We began with a nanobody modelled against a DUF1579 domain-containing protein from Bradyrhizobium, lying mostly across the target's strands. Structures and outcomes alike were computed rather than measured, with each effect inferred by comparing predicted interfaces.

The target sequence was: MSLKLSVTQTSLAAACFALVALGAFPAEATLDALAGSWSGTGSMKPKDGQNERVRCKVAYNVTKPGRSLTLDLKCASEAYKMILSANIEQNGTDFSGNWFESEYRQGGKIYGSSVEDGLIEARIEGNTVAALVTIRTKGTHQSFVMDAPGAWVSQVAIELNKDSK

The starting nanobody was: QVQLVESGGGLVQAGGSLRLSCAASGFTISRLIMYWYRQAPGKEREWVAAILTRFGFTEYADSVKGRFTISRDNAKNTVYLQMNSLKPEDTAVYYCYVRRSGDYWGQGTQVTVSA

Predicted complex (target, then binder):
Amino acid sequence: MSLKLSVTQTSLAAACFALVALGAFPAEATLDALAGSWSGTGSMKPKDGQNERVRCKVAYNVTKPGRSLTLDLKCASEAYKMILSANIEQNGTDFSGNWFESEYRQGGKIYGSSVEDGLIEARIEGNTVAALVTIRTKGTHQSFVMDAPGAWVSQVAIELNKDSK
Amino acid sequence: QVQLVESGGGLVQAGGSLRLSCAASGFTISRLIMYWYRQAPGKEREWVAAILTRFGFTEYADSVKGRFTISRDNAKNTVYLQMNSLKPEDTAVYYCYVRRSGDYWGQGTQVTVSA
Repeated sequence: MSLKLSVTQTSLAAACFALVALGAFPAEATLDALAGSWSGTGSMKPKDGQNERVRCKVAYNVTKPGRSLTLDLKCASEAYKMILSANIEQNGTDFSGNWFESEYRQGGKIYGSSVEDGLIEARIEGNTVAALVTIRTKGTHQSFVMDAPGAWVSQVAIELNKDSK
Repeated sequence: QVQLVESGGGLVQAGGSLRLSCAASGFTISRLIMYWYRQAPGKEREWVAAILTRFGFTEYADSVKGRFTISRDNAKNTVYLQMNSLKPEDTAVYYCYVRRSGDYWGQGTQVTVSA
């Protein structure tokens, strides 16, 4: 049984990757602007230990223009693989949703807001941990920072670019 | 222009309390994550607490959980840090911080906890 790896690390890892996919939304902008694929690299900072490099791909699929989207995220590092989906609903500048990660069978909720020009602030909830996330999107570039001090992984930072195809 | 101004620091005996304030100007805090950091002499700056102001969700460093409470007043554009049961190891300069188009730090307020 791989329970040792799955409980704490899985929740944080899955939570980290879920929010990489949430791009910025201008006021009254539809979620359609994020449609397509994004890819990039970043790092995970363990509470104790060395940073670990990650590579990620995310696809956004708009299911209801201006209201709903799904995302599919695949991330990998030397030690971990993550396959995550989420459903996101927008109401005004607020967002909420659910995420599920299939490799470790973890899930939870997402709450967030579009703050201004390409800036999103959010909270992810897993079973035993939560994290605060800042996402900034500018053109075809997106940066993602997650802060979860006290958790096994204290910070995740990822830089993404929109795929050309 | 973004400005953050901390106040409320001072000298207090161990076991005592202080309340810090961070007044923000040049932006509205109402949907942002607002942070408190601290830096003790000879140490790196460390995260203390954060609040997602839209929903009131809070997160704390393990060293302060149960003793510190971060809060906000969106109408006053201000974030607070209530510090209870203070210990000498809480002695530090406390900084308010926000991540927007860049990283913005306040000038800091000194907190000194005597044995």

Numbering ran sequentially along each chain, not by an antibody scheme. The binder's CDR1 lay against target residues S113 to V115, E121, L132 and D147. CDR2 reached the target's D94, Y111 and R123, while CDR3 met its E116, T134, R136 and D147. From the framework, W47 rested on target P149 and D62 paired with target K47. Each mutant was built on, and compared with, the best design so far, which we call the reference.

We started with R100F in CDR3, where the arginine formed a salt bridge with target E116 and a backbone hydrogen bond to target R136. This mutation was predicted to weaken binding greatly. No reliable pose emerged. Phenylalanine cannot pair with a glutamate, and its ring probably suited this charged patch poorly.

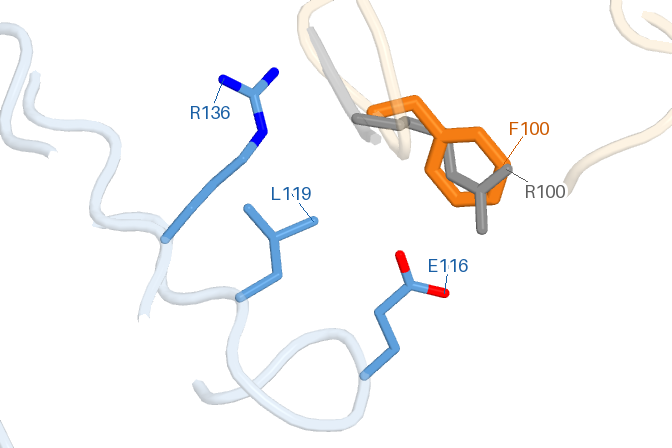
R100F is shown near target E116, L119 and R136, with the old side chain gray, the new one orange and target residues blue. Here and below, any dashes link polar atoms that lie close in one sampled model; the text counts only contacts that most of the models share.

Next came R31K/Y35R/G102I. In CDR1, R31 lay against target S113 and V115 and hydrogen-bonded to the backbone of S114 and V115, while Y35 hydrogen-bonded to target D147. G102 in CDR3 had no lasting contact. In this mutant the predicted bond with the target was stronger, and it became the reference. K31 kept the packing but traded the backbone bonds for a hydrogen bond to target T93. R35 formed a salt bridge with D147, and I102 made no consistent contact. The new charge pair was a plausible contributor, though no mutation was tested alone.

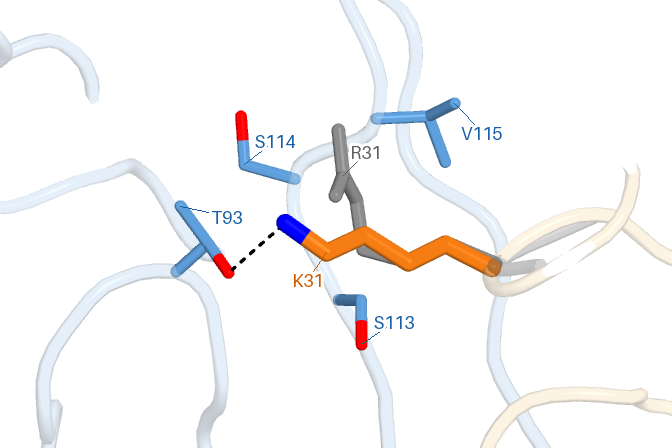
R31K is shown with target T93, S113, S114 and V115.

L32V/L52I/R100D touched all three loops. L32 had rested on target V115 and E121, L52 on target E121 and A122, and R100 had paired with target E116. In silico, affinity declined sharply, and the binder had no dependable placement. An aspartate could have repelled E116, and the beta-branched replacements may have fitted less well than the leucines.

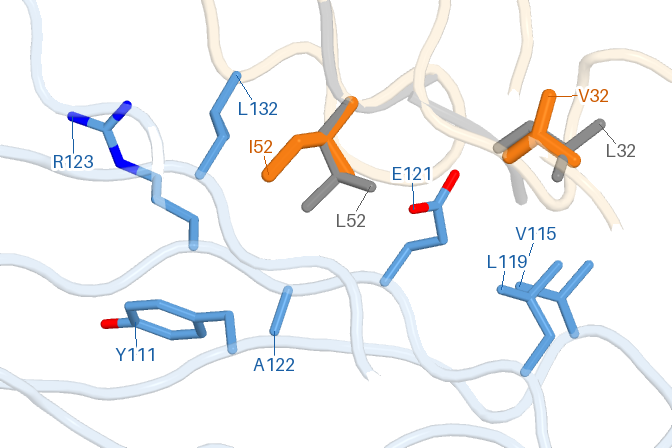
L52I and L32V are laid onto the earlier design's pose, near target V115, E121 and A122.

L52E/E59W/R100K altered the same L52 and R100, along with CDR2's E59, which formed a salt bridge with target R123 and leaned on target L132. With these mutations, the complex was predicted to form far less readily, and its geometry was uncertain. Lysine preserved the charge at position 100, but tryptophan removed the partner for R123, and E52 probably brought an acid too near target E121.

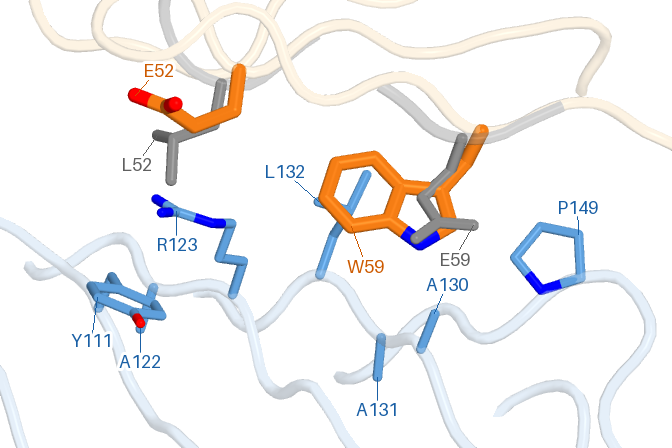
E59W and L52E are shown with target A122, R123 and L132.

In A50I/R99V/R100N, the CDR2 alanine had only grazed target L132. R99 in CDR3 lay along target T134, V145 and R136, despite sharing the last one's charge, and R100 held target E116. The binder's predicted grip was greatly loosened, leaving no trustworthy pose. Removing both long, basic side chains may have cost more than relieving the repulsion gained.

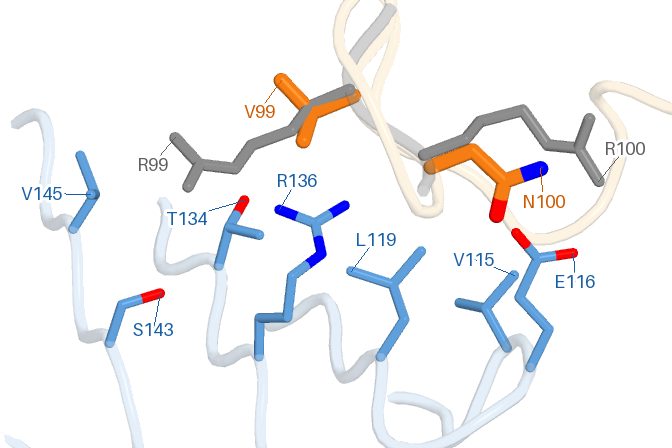
R99V and R100N are laid onto the earlier design's pose, near target E116, T134, R136 and V145.

R100E reversed the charge of the arginine that paired with target E116 and bonded through its backbone to target R136. With this mutation, binding was expected to be poorer. Both interactions disappeared, and E100 settled against target L119, while binder R54 gained packing on target D94. That packing apparently could not make up for the lost charge pair.

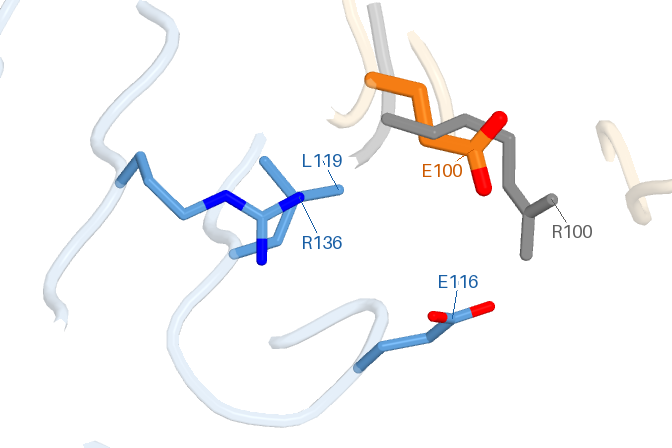
R100E is shown with target E116, L119 and R136.

I33F enlarged a CDR1 residue that sat against target E121 and L132 and hydrogen-bonded to E121 through its backbone. The mutation was predicted to weaken binding severely. No convincing pose was found, perhaps because the ring was too bulky for a place where the binder's backbone came so close to the target.

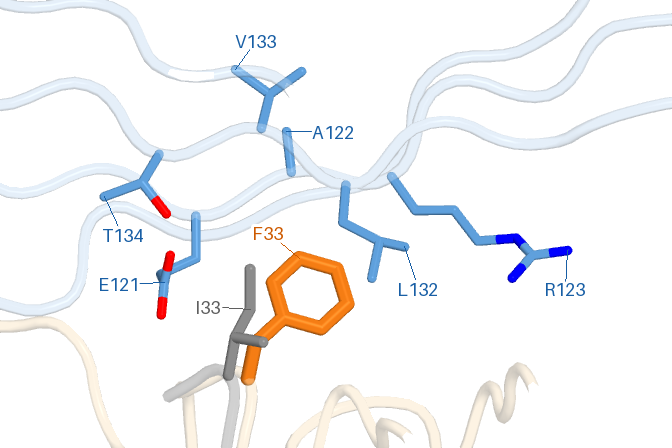
I33F is shown with target E121, L132 and T134.

R35N/E59W/R99D replaced the partners of target D147 and R123, plus the arginine lying over target T134, R136 and V145. Here the modelled bond was much weaker than in the reference, with no settled arrangement. Two salt bridges had become impossible and an acid had been added near D147, any of which could have mattered.

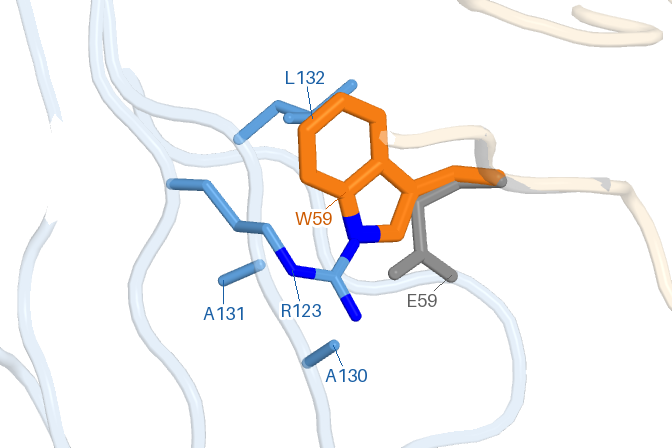
E59W is laid onto the earlier design's pose, near target R123, A130 and L132.

We then saw I33V/F55A/S101N. I33 contacted target E121 and L132, F55 in CDR2 covered target D94 and G112, and S101 in CDR3 just brushed target R136. Computed affinity fell steeply, and the binder's position could not be established. Losing the aromatic ring was the largest chemical change and a reasonable suspect, but it was not isolated.

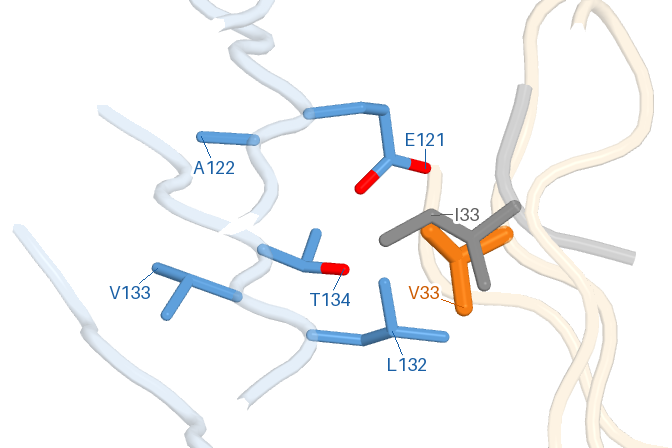
I33V is shown with target E121, L132 and T134.

R35E/R54L/R99I replaced three arginines. R35 paired with target D147, R54 in CDR2 paired with target D94, and R99 stretched across target T134, R136 and V145. The complex was predicted to form much less readily, and no credible pose remained. Stripping so much positive charge, while pointing a glutamate toward D147, probably mismatched this largely acidic surface.

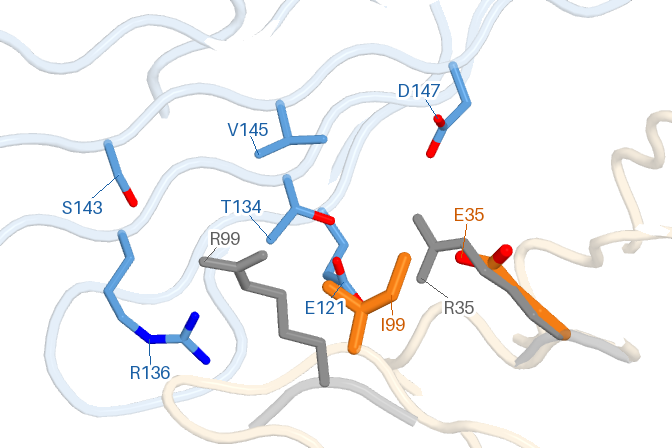
R99I and R35E are laid onto the earlier design's pose, near target T134, R136, V145 and D147.

R100N, now on its own, put a neutral amide in place of the arginine linking target E116 and R136. The modelled grip was loosened. N100 kept the backbone bond to R136, and binder S101 picked up a hydrogen bond to E116, but the salt bridge was gone. A neutral hydrogen bond seemed an incomplete substitute for it.

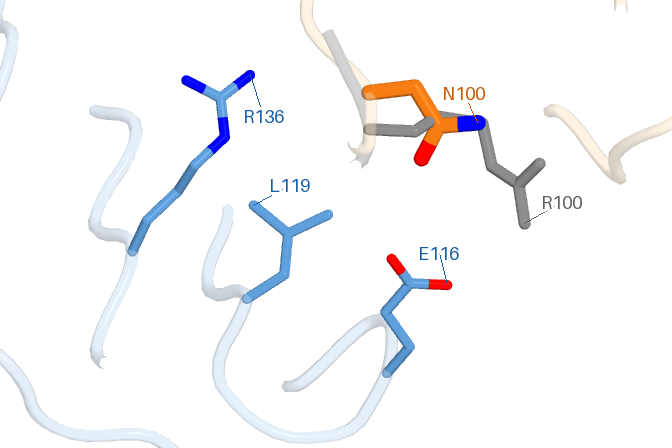
R100N is shown with target E116, L119 and R136.

L52V/E59I/R99Q shortened the leucine on target E121 and A122, removed the acid facing target R123, and neutralized the arginine beside target R136. Binding was expected to be far poorer, and the prediction offered no firm pose. Reduced packing and the missing salt bridge were both possible causes.

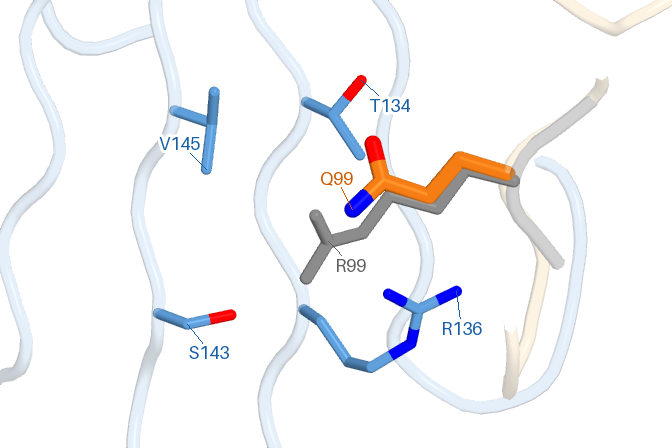
R99Q is laid onto the earlier design's pose, near target T134, R136 and V145.

I33A trimmed the side chain that met target E121 and L132, next to the backbone bond to E121. This mutation was predicted to leave binding about as it was, and the reference stayed. A33 kept both the bond and the packing with E121 but no longer reached L132, and binder K31 lost its packing on target S113. Taken with I33F, this suggested that the position tolerated a smaller side chain far better than a larger one.

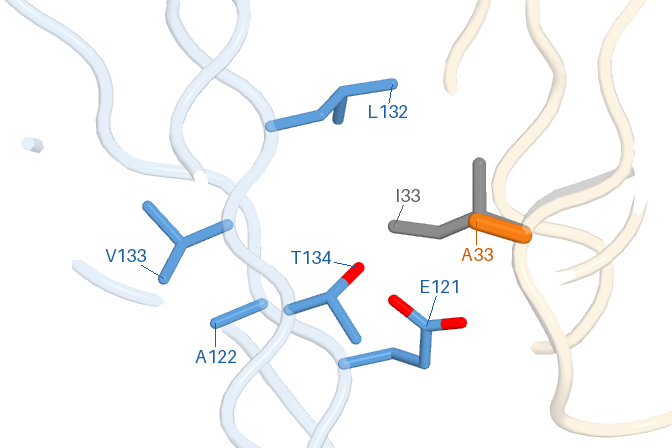
I33A is shown with target E121, L132 and T134.

R99Y put an aromatic ring where the arginine ran along target T134 and V145, close to the like charge of target R136. In this mutant the predicted bond was far weaker, and no pose could be relied on. Removing the repulsion was thus not enough. The site may have needed arginine's flexibility, or its charge near target D147.

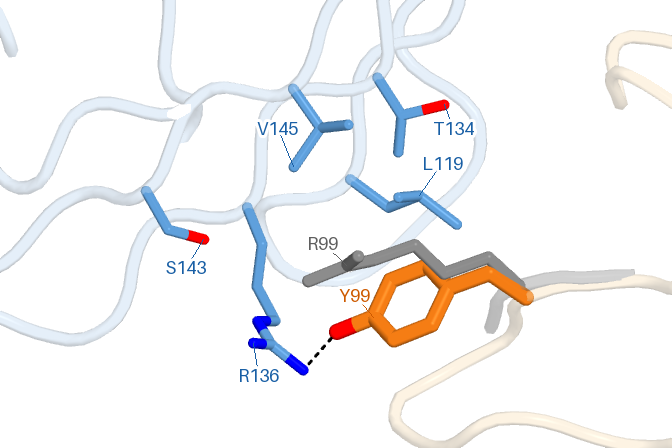
R99Y is shown with target T134, R136 and V145.

F55Y/F57W/S101G changed the phenylalanine on target D94 and G112, its CDR2 neighbour on target Y111 and R123, and the serine at the edge of target R136. In silico, affinity dropped far below the reference, with no well-defined complex. The larger aromatics may have crowded the surface, or glycine may have made CDR3 too flexible.

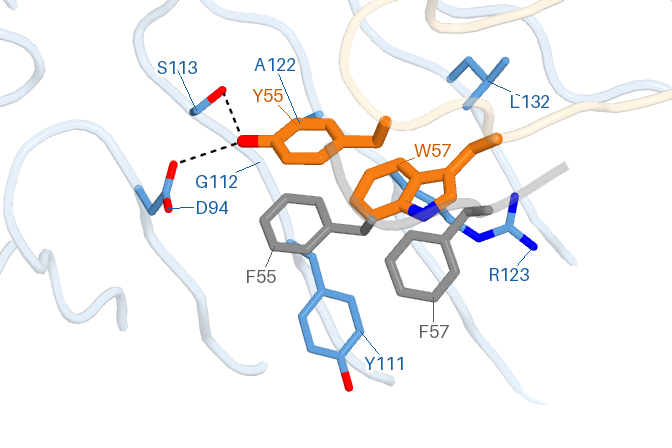
F57W and F55Y are shown with target D94, Y111, G112 and R123.

S101Q lengthened that same serine, which had made only glancing contact with target R136. The complex was predicted to form far more readily, and this mutant became the reference. Q101 hydrogen-bonded to the backbone of target D117, and its own backbone bonded to R136. Elsewhere, binder R54 gained packing on target D94 and binder R99 a hydrogen bond to target T134. Binder L52 came away from target E121 and A122, and binder E59 from target L132. Glutamine's reach probably let CDR3 anchor to a target loop too distant for serine.

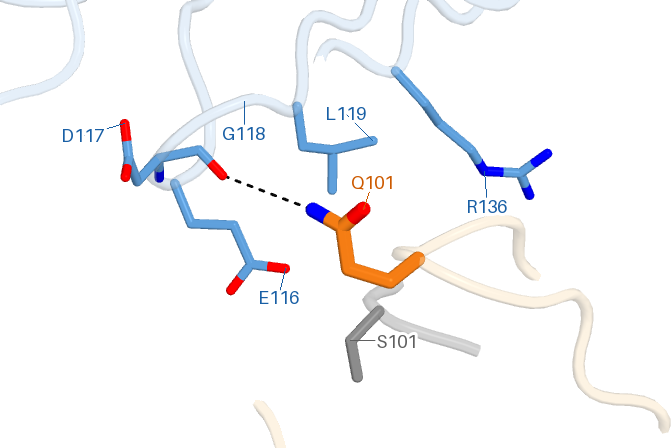
S101Q is shown with target E116, D117 and R136.

I33H/R35M/R54L altered the isoleucine on target E121 and L132 and the arginines paired with target D147 and D94. The computed grip was drastically loosened, and the pose was left in doubt. Neither methionine nor leucine could keep a salt bridge, and histidine may have crowded position 33.

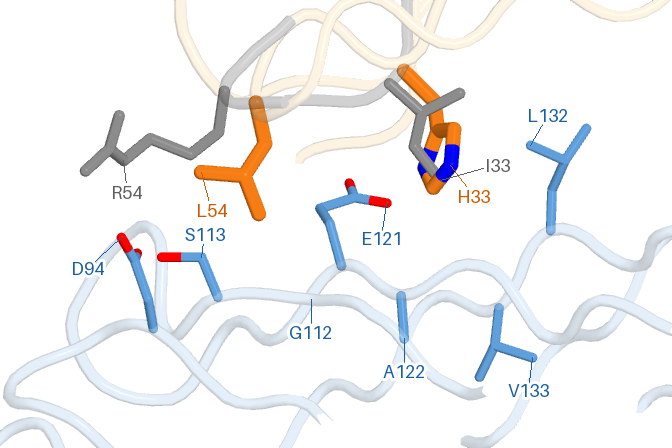
I33H and R54L are shown with target D94, E121 and L132.

F55N swapped the ring covering target D94, Y111 and G112 for a small amide. With this mutation, binding was expected to be much poorer. N55 only skimmed Y111. Binder L52 gained packing on target Y111 and binder E59 on target L132, but in CDR1, K31 lost target T93 and S113, and L32 lost target E121. The ring therefore seemed to help seat CDR1 as well as its own loop.

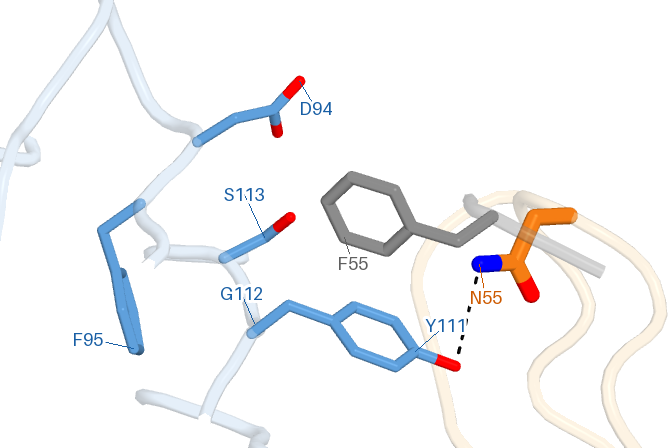
F55N is shown with target D94, Y111 and G112.

The best design overall carried R31K/Y35R/G102I/S101Q. It had a confidently modelled interface and was predicted to bind far better than the start.

Its sequence was: QVQLVESGGGLVQAGGSLRLSCAASGFTISKLIMRWYRQAPGKEREWVAAILTRFGFTEYADSVKGRFTISRDNAKNTVYLQMNSLKPEDTAVYYCYVRRQIDYWGQGTQVTVSA

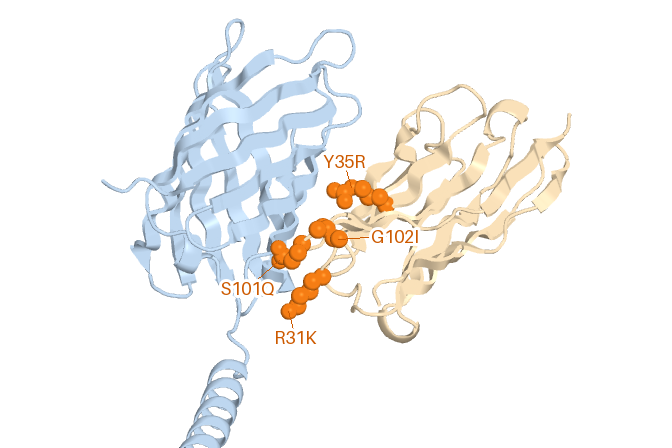
The whole final complex is shown with the target pale blue, the binder pale orange and the side chains that differ from the start as orange spheres.

What the predictions favored for this target was matched charge around a closely fitted surface. Binder arginines faced the target's acids: R54 at D94, R35 and R99 at D147, and R100 at E116. Binder E59 and D103 answered the target's R123 and R136. Single mutations supported arginine at 99 and 100, glutamine at 101 to reach the backbone of target D117, and phenylalanine at 55 over target Y111 and G112. Position 33 accepted isoleucine or alanine, each keeping the backbone bond to target E121. The case for K31, R35, R54, E59 and F57 rested only on contacts and combined mutations. The predictions argued against aromatic rings at 33, 99 or 100, an acid or neutral amide at 100, and giving up the ring at 55.